A tryptophan stands out in one loop of the target, a DUF192 domain-containing protein from Alphaproteobacteria. The starting design, a 64-residue minibinder, reaches it with an N-terminal tail and lays two helices against the neighbouring surface. Every structure and outcome here is computed, and no binding has been measured.

Target sequence: MKYQNRKLKFKFFLVFLGIFIYYGSFTSFASSLNKNQITIITVDGHLEHLNVEYARSEEEKSIGLMFREELDDDEGMLFIWDTDSLRQFWMKNTLINLDILFINSEYQVVHIEESAQKGSTSLISSKFPAKFVLEIKAGQSRLRNISPGAILSVKNL

Starting binder: GQLPPYRVLSKQEELLEEELEIQMQKLFRQLSRMEKSGSATEEEMEEVQKQFKELMKQWVKVQQ

Modelled complex:
């Protein structure tokens, strides 16, 4: 315990010198905190930008946003498979209400579960085959006018 | 996140699941503090992330 406190103090010193801003684009888990800009093109043609983590592995997709105590209005997680399939989601161990957007292999939003209740173990179905799932802070889909038919635009999958 | 395949867990599996979830939550809070404060080395953060990933694998195994 004392040993860890010494290391923490040293790192605070470097951060105050502004080095962390310079490394902000570098940090392995922070920039590769899987934060990636994606765009949702609304049915009425507006561009909604989000900064999301990617969930690709089985473990990443199973854990999702579990244990997250905060999520900014422009943050989320994009779950990625190779093919369309019916998806089953839940909110176990999830501490924030979420909007859950199901997106097919043609990049179209096909279903939105709005305001999924934190902590719920109830089944949430994609209703239609989905290749992607986007989890964002509850209310953000409505505030951004994202509805079924909107298009996911991604640059580097 | 993604719902795992349903099965009835034994009592010992339920206890393990709960312990893994507690430990994952503790590690995630630690990662969050390290990131916000900037107080940890890259190596320290990588070690905590590795531990979290290992617990994730064990948690997924309990579901199967």

Each mutant is compared with the parent sequence, meaning the best design up to that point. Mutations are always in the binder.

The first mutant combines F28Q and Q64K. Phe28, in the first helix, rests against target Phe67 and Arg68, while the terminal Gln64 has no lasting partner. What is the predicted effect on binding? Strongly positive, and this becomes the parent sequence. The binder settles differently, with Gln28 keeping both neighbours and hydrogen bonding to Arg68, and Lys64 forming a salt bridge with target Glu58. Either new polar link could explain the gain.

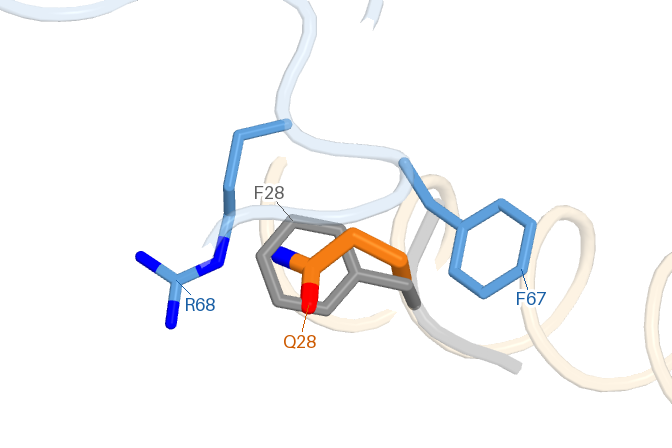
F28Q beside target Phe67 and Arg68, with the old side chain gray, the new one orange and target residues blue. Only one of the repeated predictions is pictured each time, with dashes for its possible hydrogen bonds; the text follows the consensus of the predictions, so the two can differ.

Next come Q2R, R29G, K57F and V60D. Gln2 lies against target Lys61, Trp81 and Phe89, Arg29 pairs with target Glu69, and Lys57 and Val60, in the second helix, touch target Glu59. Is this mutant predicted to bind more tightly or more loosely? Much more loosely. Arg2 gains a salt bridge to target Glu58, but Gly29 loses Glu69 and Asp60 brings a negative charge close to Glu59. That loss and the likely repulsion may outweigh the gain.

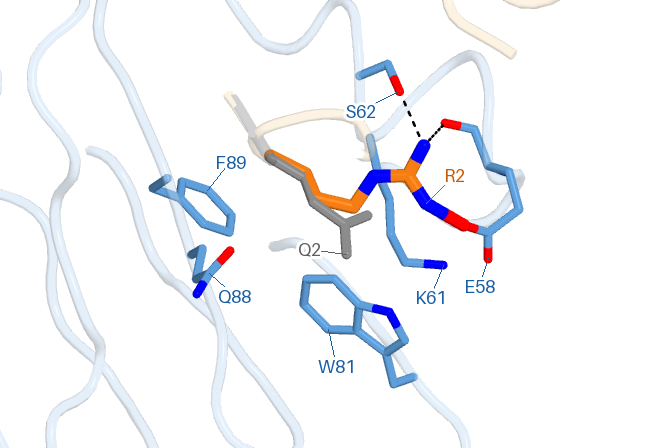
Q2R with target Glu58, Lys61, Trp81 and Phe89.

Consider Q2N, Q28M and R33E. Gln2 bonds backbone to backbone with target Lys61, Gln28 hydrogen bonds to target Arg68, and Arg33 has no regular partner. Does the mutant retain less predicted affinity? Yes, it retains less. Asn2 preserves the old contacts and Glu33 makes none, but Met28 lacks the bond to Arg68, a plausible cost.

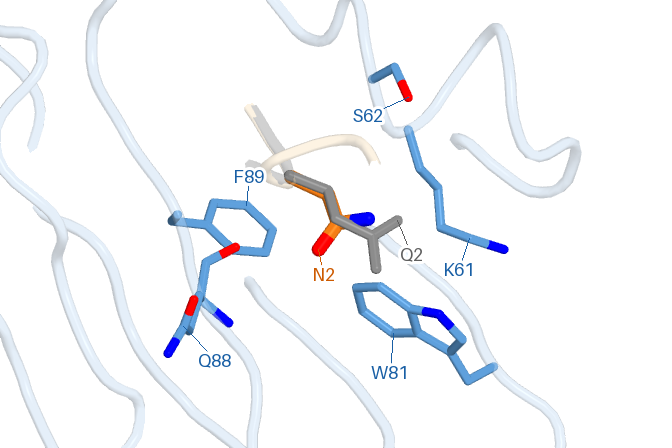
Q2N with target Lys61, Trp81 and Phe89.

Leu3 nestles against target Gln88, Phe89 and Trp90, Met24 against target Ile63 and Phe67, and Arg29 against target Glu69. What would you expect L3M, M24F and R29V to do to binding? Probably weaken it greatly. Met3 and Phe24 keep their neighbours, but Val29 cannot form the salt bridge. The binder also moves, and its Phe52 leaves Phe67, perhaps displaced by the bulkier Phe24.

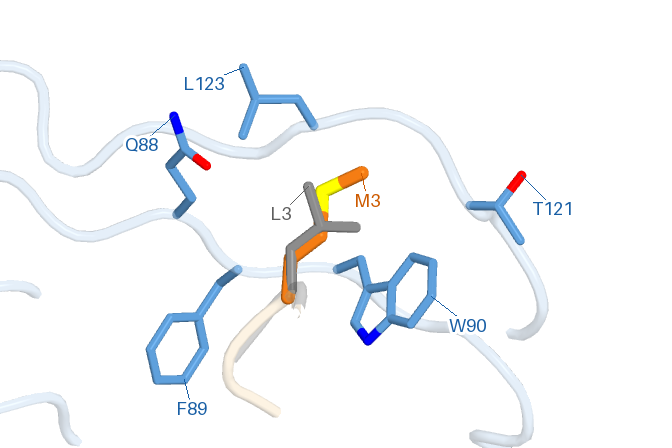
L3M with target Gln88, Phe89, Trp90 and Leu123, the old binder overlaid on the new pose.

Gly1 bonds through its backbone to target Trp90 and Glu135, Lys57 touches target Glu59, and Trp59 covers target Ile63 and Met66. What is the computed effect of G1R, K57Y and W59M? Strongly negative. Arg1 adds contacts and Tyr57 stays by Glu59, but in the altered pose Met59 only grazes Ile63. That hydrophobic patch may need tryptophan's broad ring.

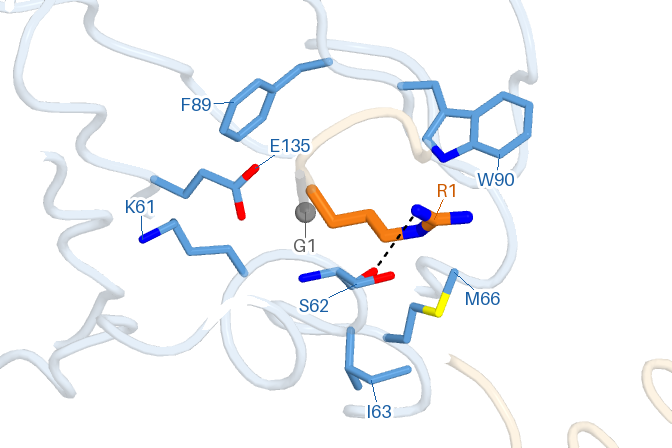
G1R with target Ser62, Ile63, Met66 and Trp90, the old binder overlaid on the new pose.

Now take L3F, E21L, M56K and K64F. Leu3 adjoins target Trp90, Glu21 bonds to target Lys92 and Asn93, Met56 touches target Glu59, Glu60 and Ile63, and Lys64 pairs with target Glu58. Is modelled binding tighter or looser? Far looser. The binder cannot be placed reliably, so its contacts are unknown, though removing both salt-bridging side chains is a reasonable suspect.

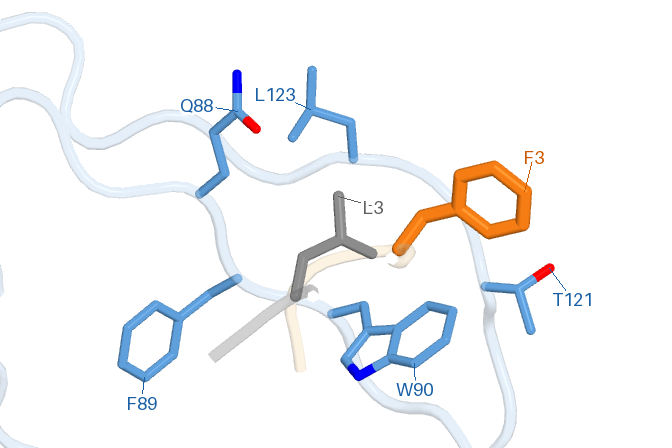
L3F with target Gln88, Phe89 and Trp90, the mutant overlaid on the earlier design's pose.

Another mutant carries Q2N, L3E, E21D and Q28F. Gln2 and Leu3 bond to the backbones of target Lys61 and Gln88 respectively, Glu21 to target Lys92, and Gln28 to target Arg68. Is less affinity predicted? Yes, much less. The tail slips along its site, so that Asn2 bonds to target Trp90 and Glu3 to Lys61. Asp21 keeps its salt bridge, but Phe28 lacks the hydrogen bond. That loss and a charge beside target Trp81 may both hurt.

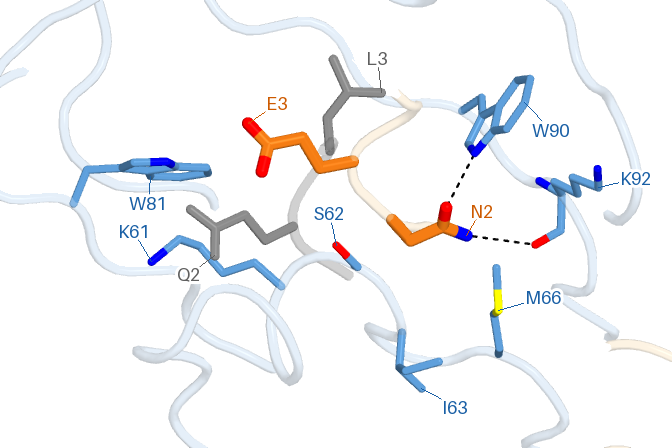
Q2N and L3E with target Lys61, Trp81 and Trp90, the old binder overlaid on the new pose.

Gln2 touches target Lys61, Pro4 leans on target Trp90, Phe52 meets target Ile63 and Phe67, and Lys64 pairs with target Glu58. What should Q2H, P4K, F52H and K64A do to binding? The prediction is a large weakening. The tail slips again, with His2 bonding to Trp90 and Lys4 to target Gln88. His52 and Ala64 both lose hold of the target, which suggests the tail cannot make up for a lost hydrophobic contact and salt bridge.

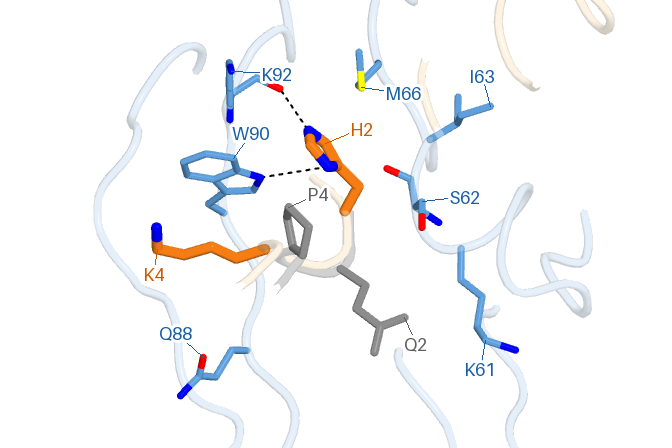
Q2H and P4K with target Ser62, Gln88, Trp90 and Lys92.

G1A and L3E alter only the tail, where Gly1 bonds to target Trp90 and Leu3 lies against that residue and Phe89. What is their predicted effect? Strongly negative. The backbone bonds survive a change of pose, and Ala1 reaches target Ile63 and Met66, but Glu3 loses Phe89. A carboxylate probably suits these aromatic surroundings poorly.

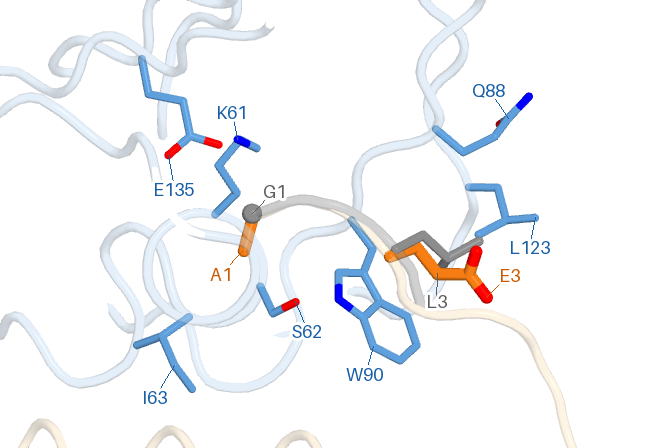
G1A and L3E with target Ile63, Gln88, Trp90 and Leu123.

Pro4 touches target Trp90, Glu21 engages target Lys92 and Asn93, and Lys36 pairs with target Glu70. Do P4I, E21K and K36R tighten or loosen predicted binding? They loosen it greatly. The binder moves, Ile4 lies by target Ser62, and Arg36 keeps its salt bridge. Lys21 loses both polar links, and reversing the charge near Lys92 is a likely penalty.

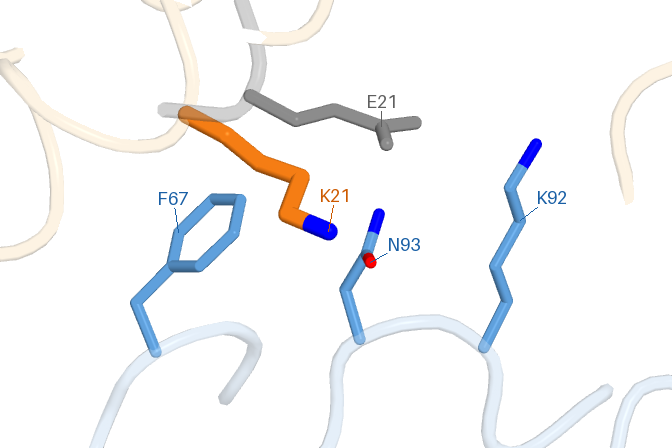
E21K with target Phe67, Lys92 and Asn93.

L3E and P4R replace neighbours that both touch target Trp90. Does this mutant keep less computed affinity? Yes, far less. The tail rearranges, Arg4 takes over the backbone bond to target Gln88, and Glu3 lands against target Trp81 and Phe89. Once more, an acid among aromatic rings may be the trouble.

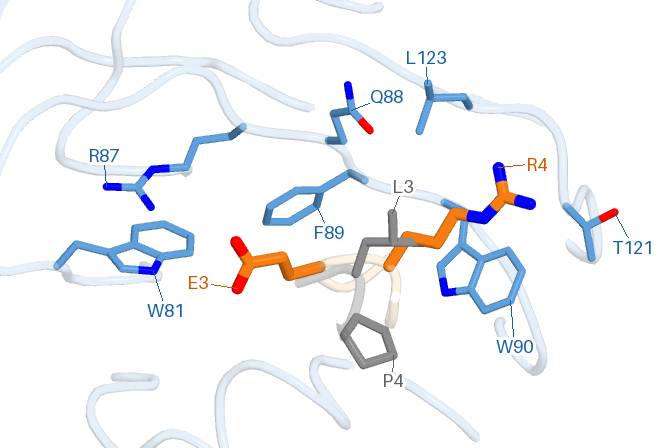
L3E and P4R with target Trp81, Gln88, Phe89 and Trp90, the old binder overlaid on the new pose.

Gly1 bonds to target Trp90, while Glu17, Arg29 and Lys36 pair with target Lys92, Glu69 and Glu70 respectively. What would you expect from G1Q, E17D, R29K and K36L? Probably much weaker binding. Gln1 gains contacts and Lys29 keeps its salt bridge, but the shorter Asp17 hardly reaches Lys92 and Leu36 loses Glu70. Those broken charge pairs seem to matter more than the additions.

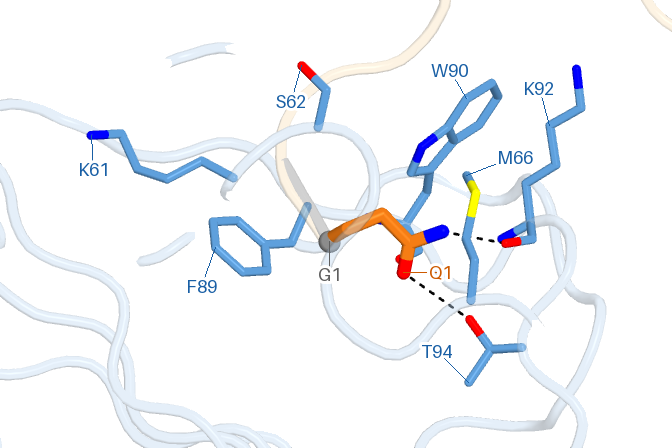
G1Q with target Ser62, Met66, Trp90, Lys92 and Thr94.

Then come Q2D, E17F and K53W. Gln2 lies by target Trp81 and Phe89, Glu17 pairs with target Lys92, and Lys53 just brushes target Glu60. What is the modelled effect? Strongly negative. No trustworthy arrangement emerges to explain it, although phenylalanine cannot supply the salt bridge that Glu17 makes.

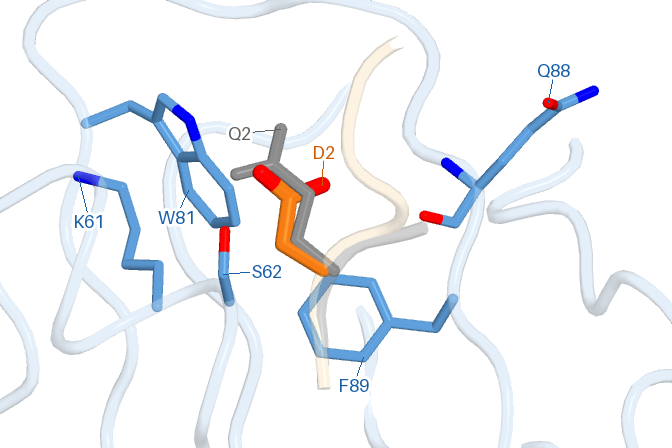
Q2D with target Lys61, Trp81 and Phe89.

Glu21 bonds to target Lys92 and Asn93, and Trp59 spans target Ile63 and Met66. With E21N and W59Y, is binding predicted to be tighter or looser? Much looser. Asn21 keeps the hydrogen bond without the salt bridge, and Tyr59 keeps Ile63 without Met66. Each apparently does only part of the old job.

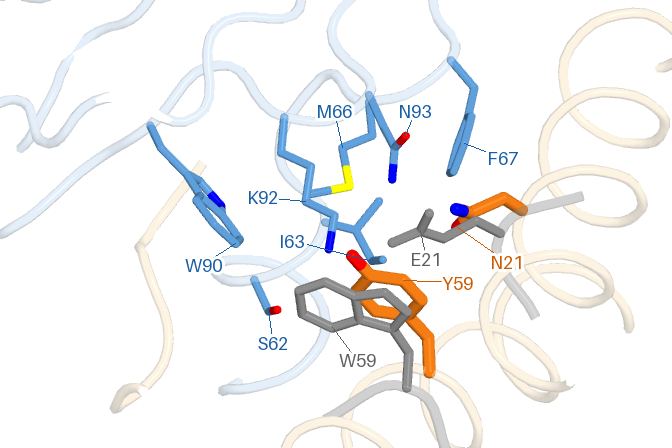
W59Y and E21N with target Ile63, Met66, Lys92 and Asn93.

Leu3 sits against target Phe89, and Gln28 bonds to target Arg68. Does combining L3E with Q28F leave less predicted affinity? Yes, much less. The binder repositions, Glu3 loses Phe89, and Phe28 touches Arg68 without a hydrogen bond. Both losses echo earlier mutants, and either could be responsible.

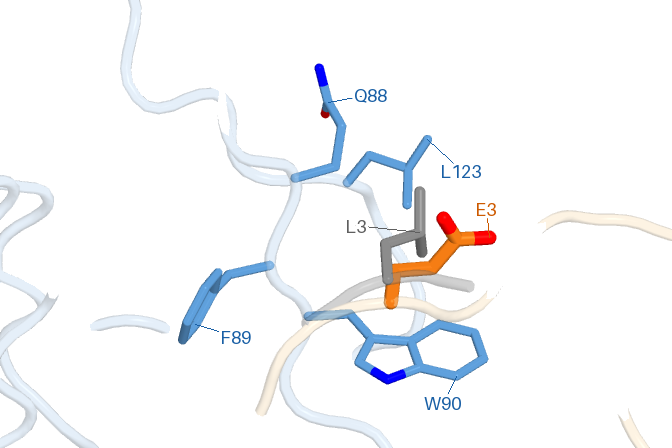
L3E with target Gln88, Phe89, Trp90 and Leu123.

Leu3 also bonds to the backbone of target Gln88, and Lys36 pairs with target Glu70. What might L3T and K36Y do to binding? They are expected to weaken it sharply. In a changed pose, Thr3 bonds to target Lys61 and lies by Trp81 and Phe89, while Tyr36 scarcely meets Glu70. Less hydrophobic bulk and a missing salt bridge may both count.

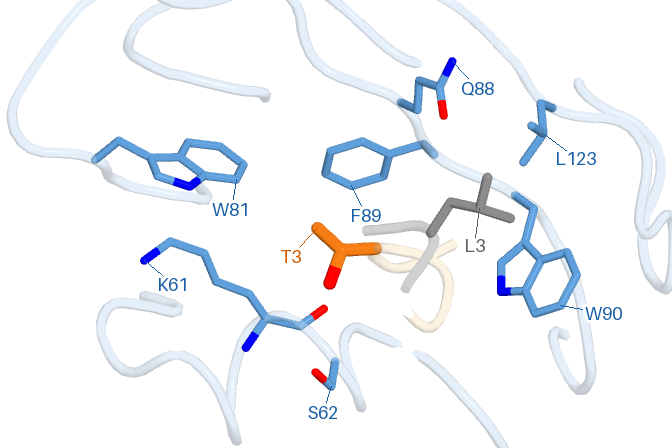
L3T with target Lys61, Trp81, Gln88 and Phe89.

Consider G1A, Q2G, P4R and Q25A. Gly1 and Pro4 contact target Trp90, Gln2 bonds to target Lys61, and Gln25 touches target Phe67. What is the predicted effect? Positive, and this mutant becomes the parent sequence. Ala25 keeps Phe67, while the tail moves along by one residue. Ala1, Gly2, Leu3 and Arg4 make backbone bonds to target Leu65, Trp90, Lys61 and Gln88 respectively, and Arg4 also bonds to the backbone of target Thr121. Similar slips occur in less favored mutants, so the gain may come from pairing a tiny residue at position 2 with leucine against target Trp81 and Phe89.

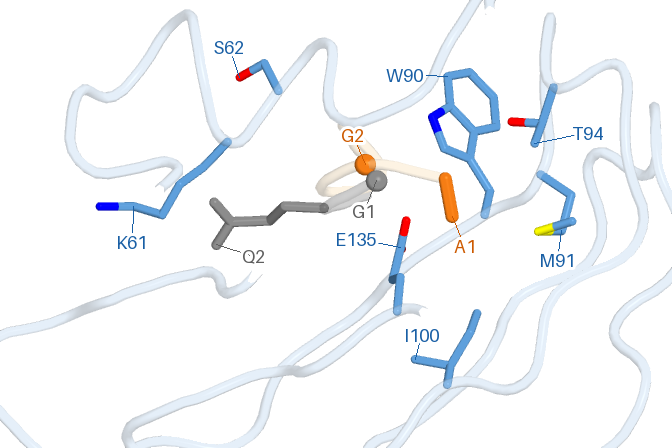
G1A and Q2G with target Trp90, Met91, Thr94 and Glu135.

Gly2 now bonds to target Trp90, Met56 touches target Glu59, Glu60 and Ile63, and Val60 touches target Glu58 and Glu59. Do G2R, M56H and V60N give tighter or looser predicted binding? Far looser. The binder's placement is too uncertain to show why, though arginine may not fit where glycine sits.

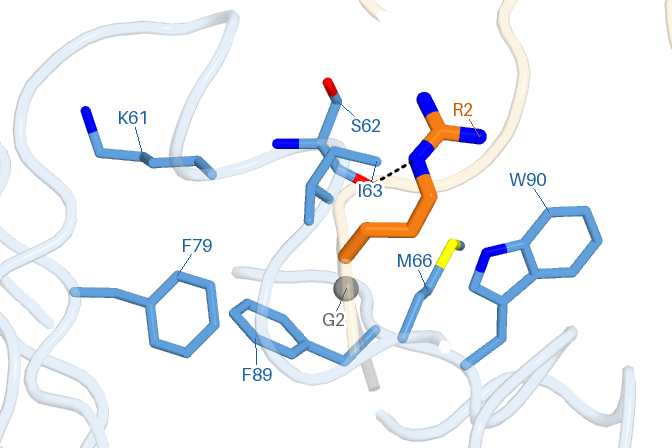
G2R with target Lys61, Met66, Phe89 and Trp90.

Now take Y6G, M56A and Q63H. Tyr6 and Gln63 have no persistent partners, while Met56 lies against target Glu59, Glu60 and Ile63. Does the mutant retain less predicted affinity? No, it holds more, and all three mutations are kept. Ala56 still touches Glu59 and Ile63, while Gly6 and His63 stay clear of the target. The contacts do not explain the gain, though a smaller side chain might let the helix sit more comfortably.

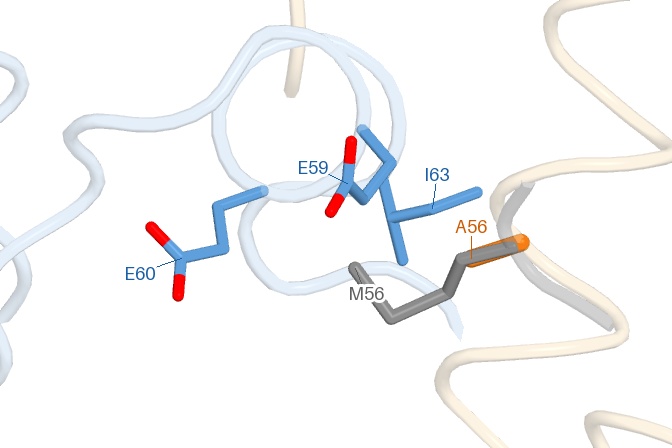
M56A with target Glu59, Glu60 and Ile63.

This last mutant is the best overall, with a confidently modelled interface and far better predicted binding than the start. It carries G1A, Q2G, P4R, Y6G, Q25A, F28Q, M56A, Q63H and Q64K.

Final binder: AGLRPGRVLSKQEELLEEELEIQMAKLQRQLSRMEKSGSATEEEMEEVQKQFKELAKQWVKVHK

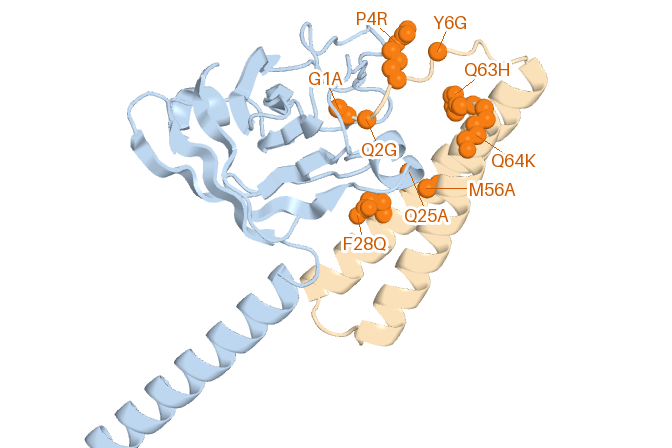
The final complex, with the target pale blue, the binder pale orange and side chains that differ from the start as orange spheres.

Because the mutations come in groups, what the predictions favor at any one position is an inference. In the tail, they favor small residues at positions 1 and 2, leucine at 3 against target Trp81 and Phe89, and arginine at 4 beside target Trp90, all held by backbone hydrogen bonds. On the helices, they favor binder Met24, Phe52 and Trp59 over the hydrophobic patch of target Ile63, Met66 and Phe67, with alanine accepted at 25 and 56.

Around that patch, the predictions favor complementary polar partners: binder Glu17 and Glu21 for target Lys92, Gln28 for target Arg68, and Arg29, Lys36, Lys53 and Lys64 near target Glu69, Glu70, Glu59 and Glu58 respectively. They argue against an acid at binder position 3 or 60, a smaller side chain at 59, and giving up salt bridges for extra contacts in the tail.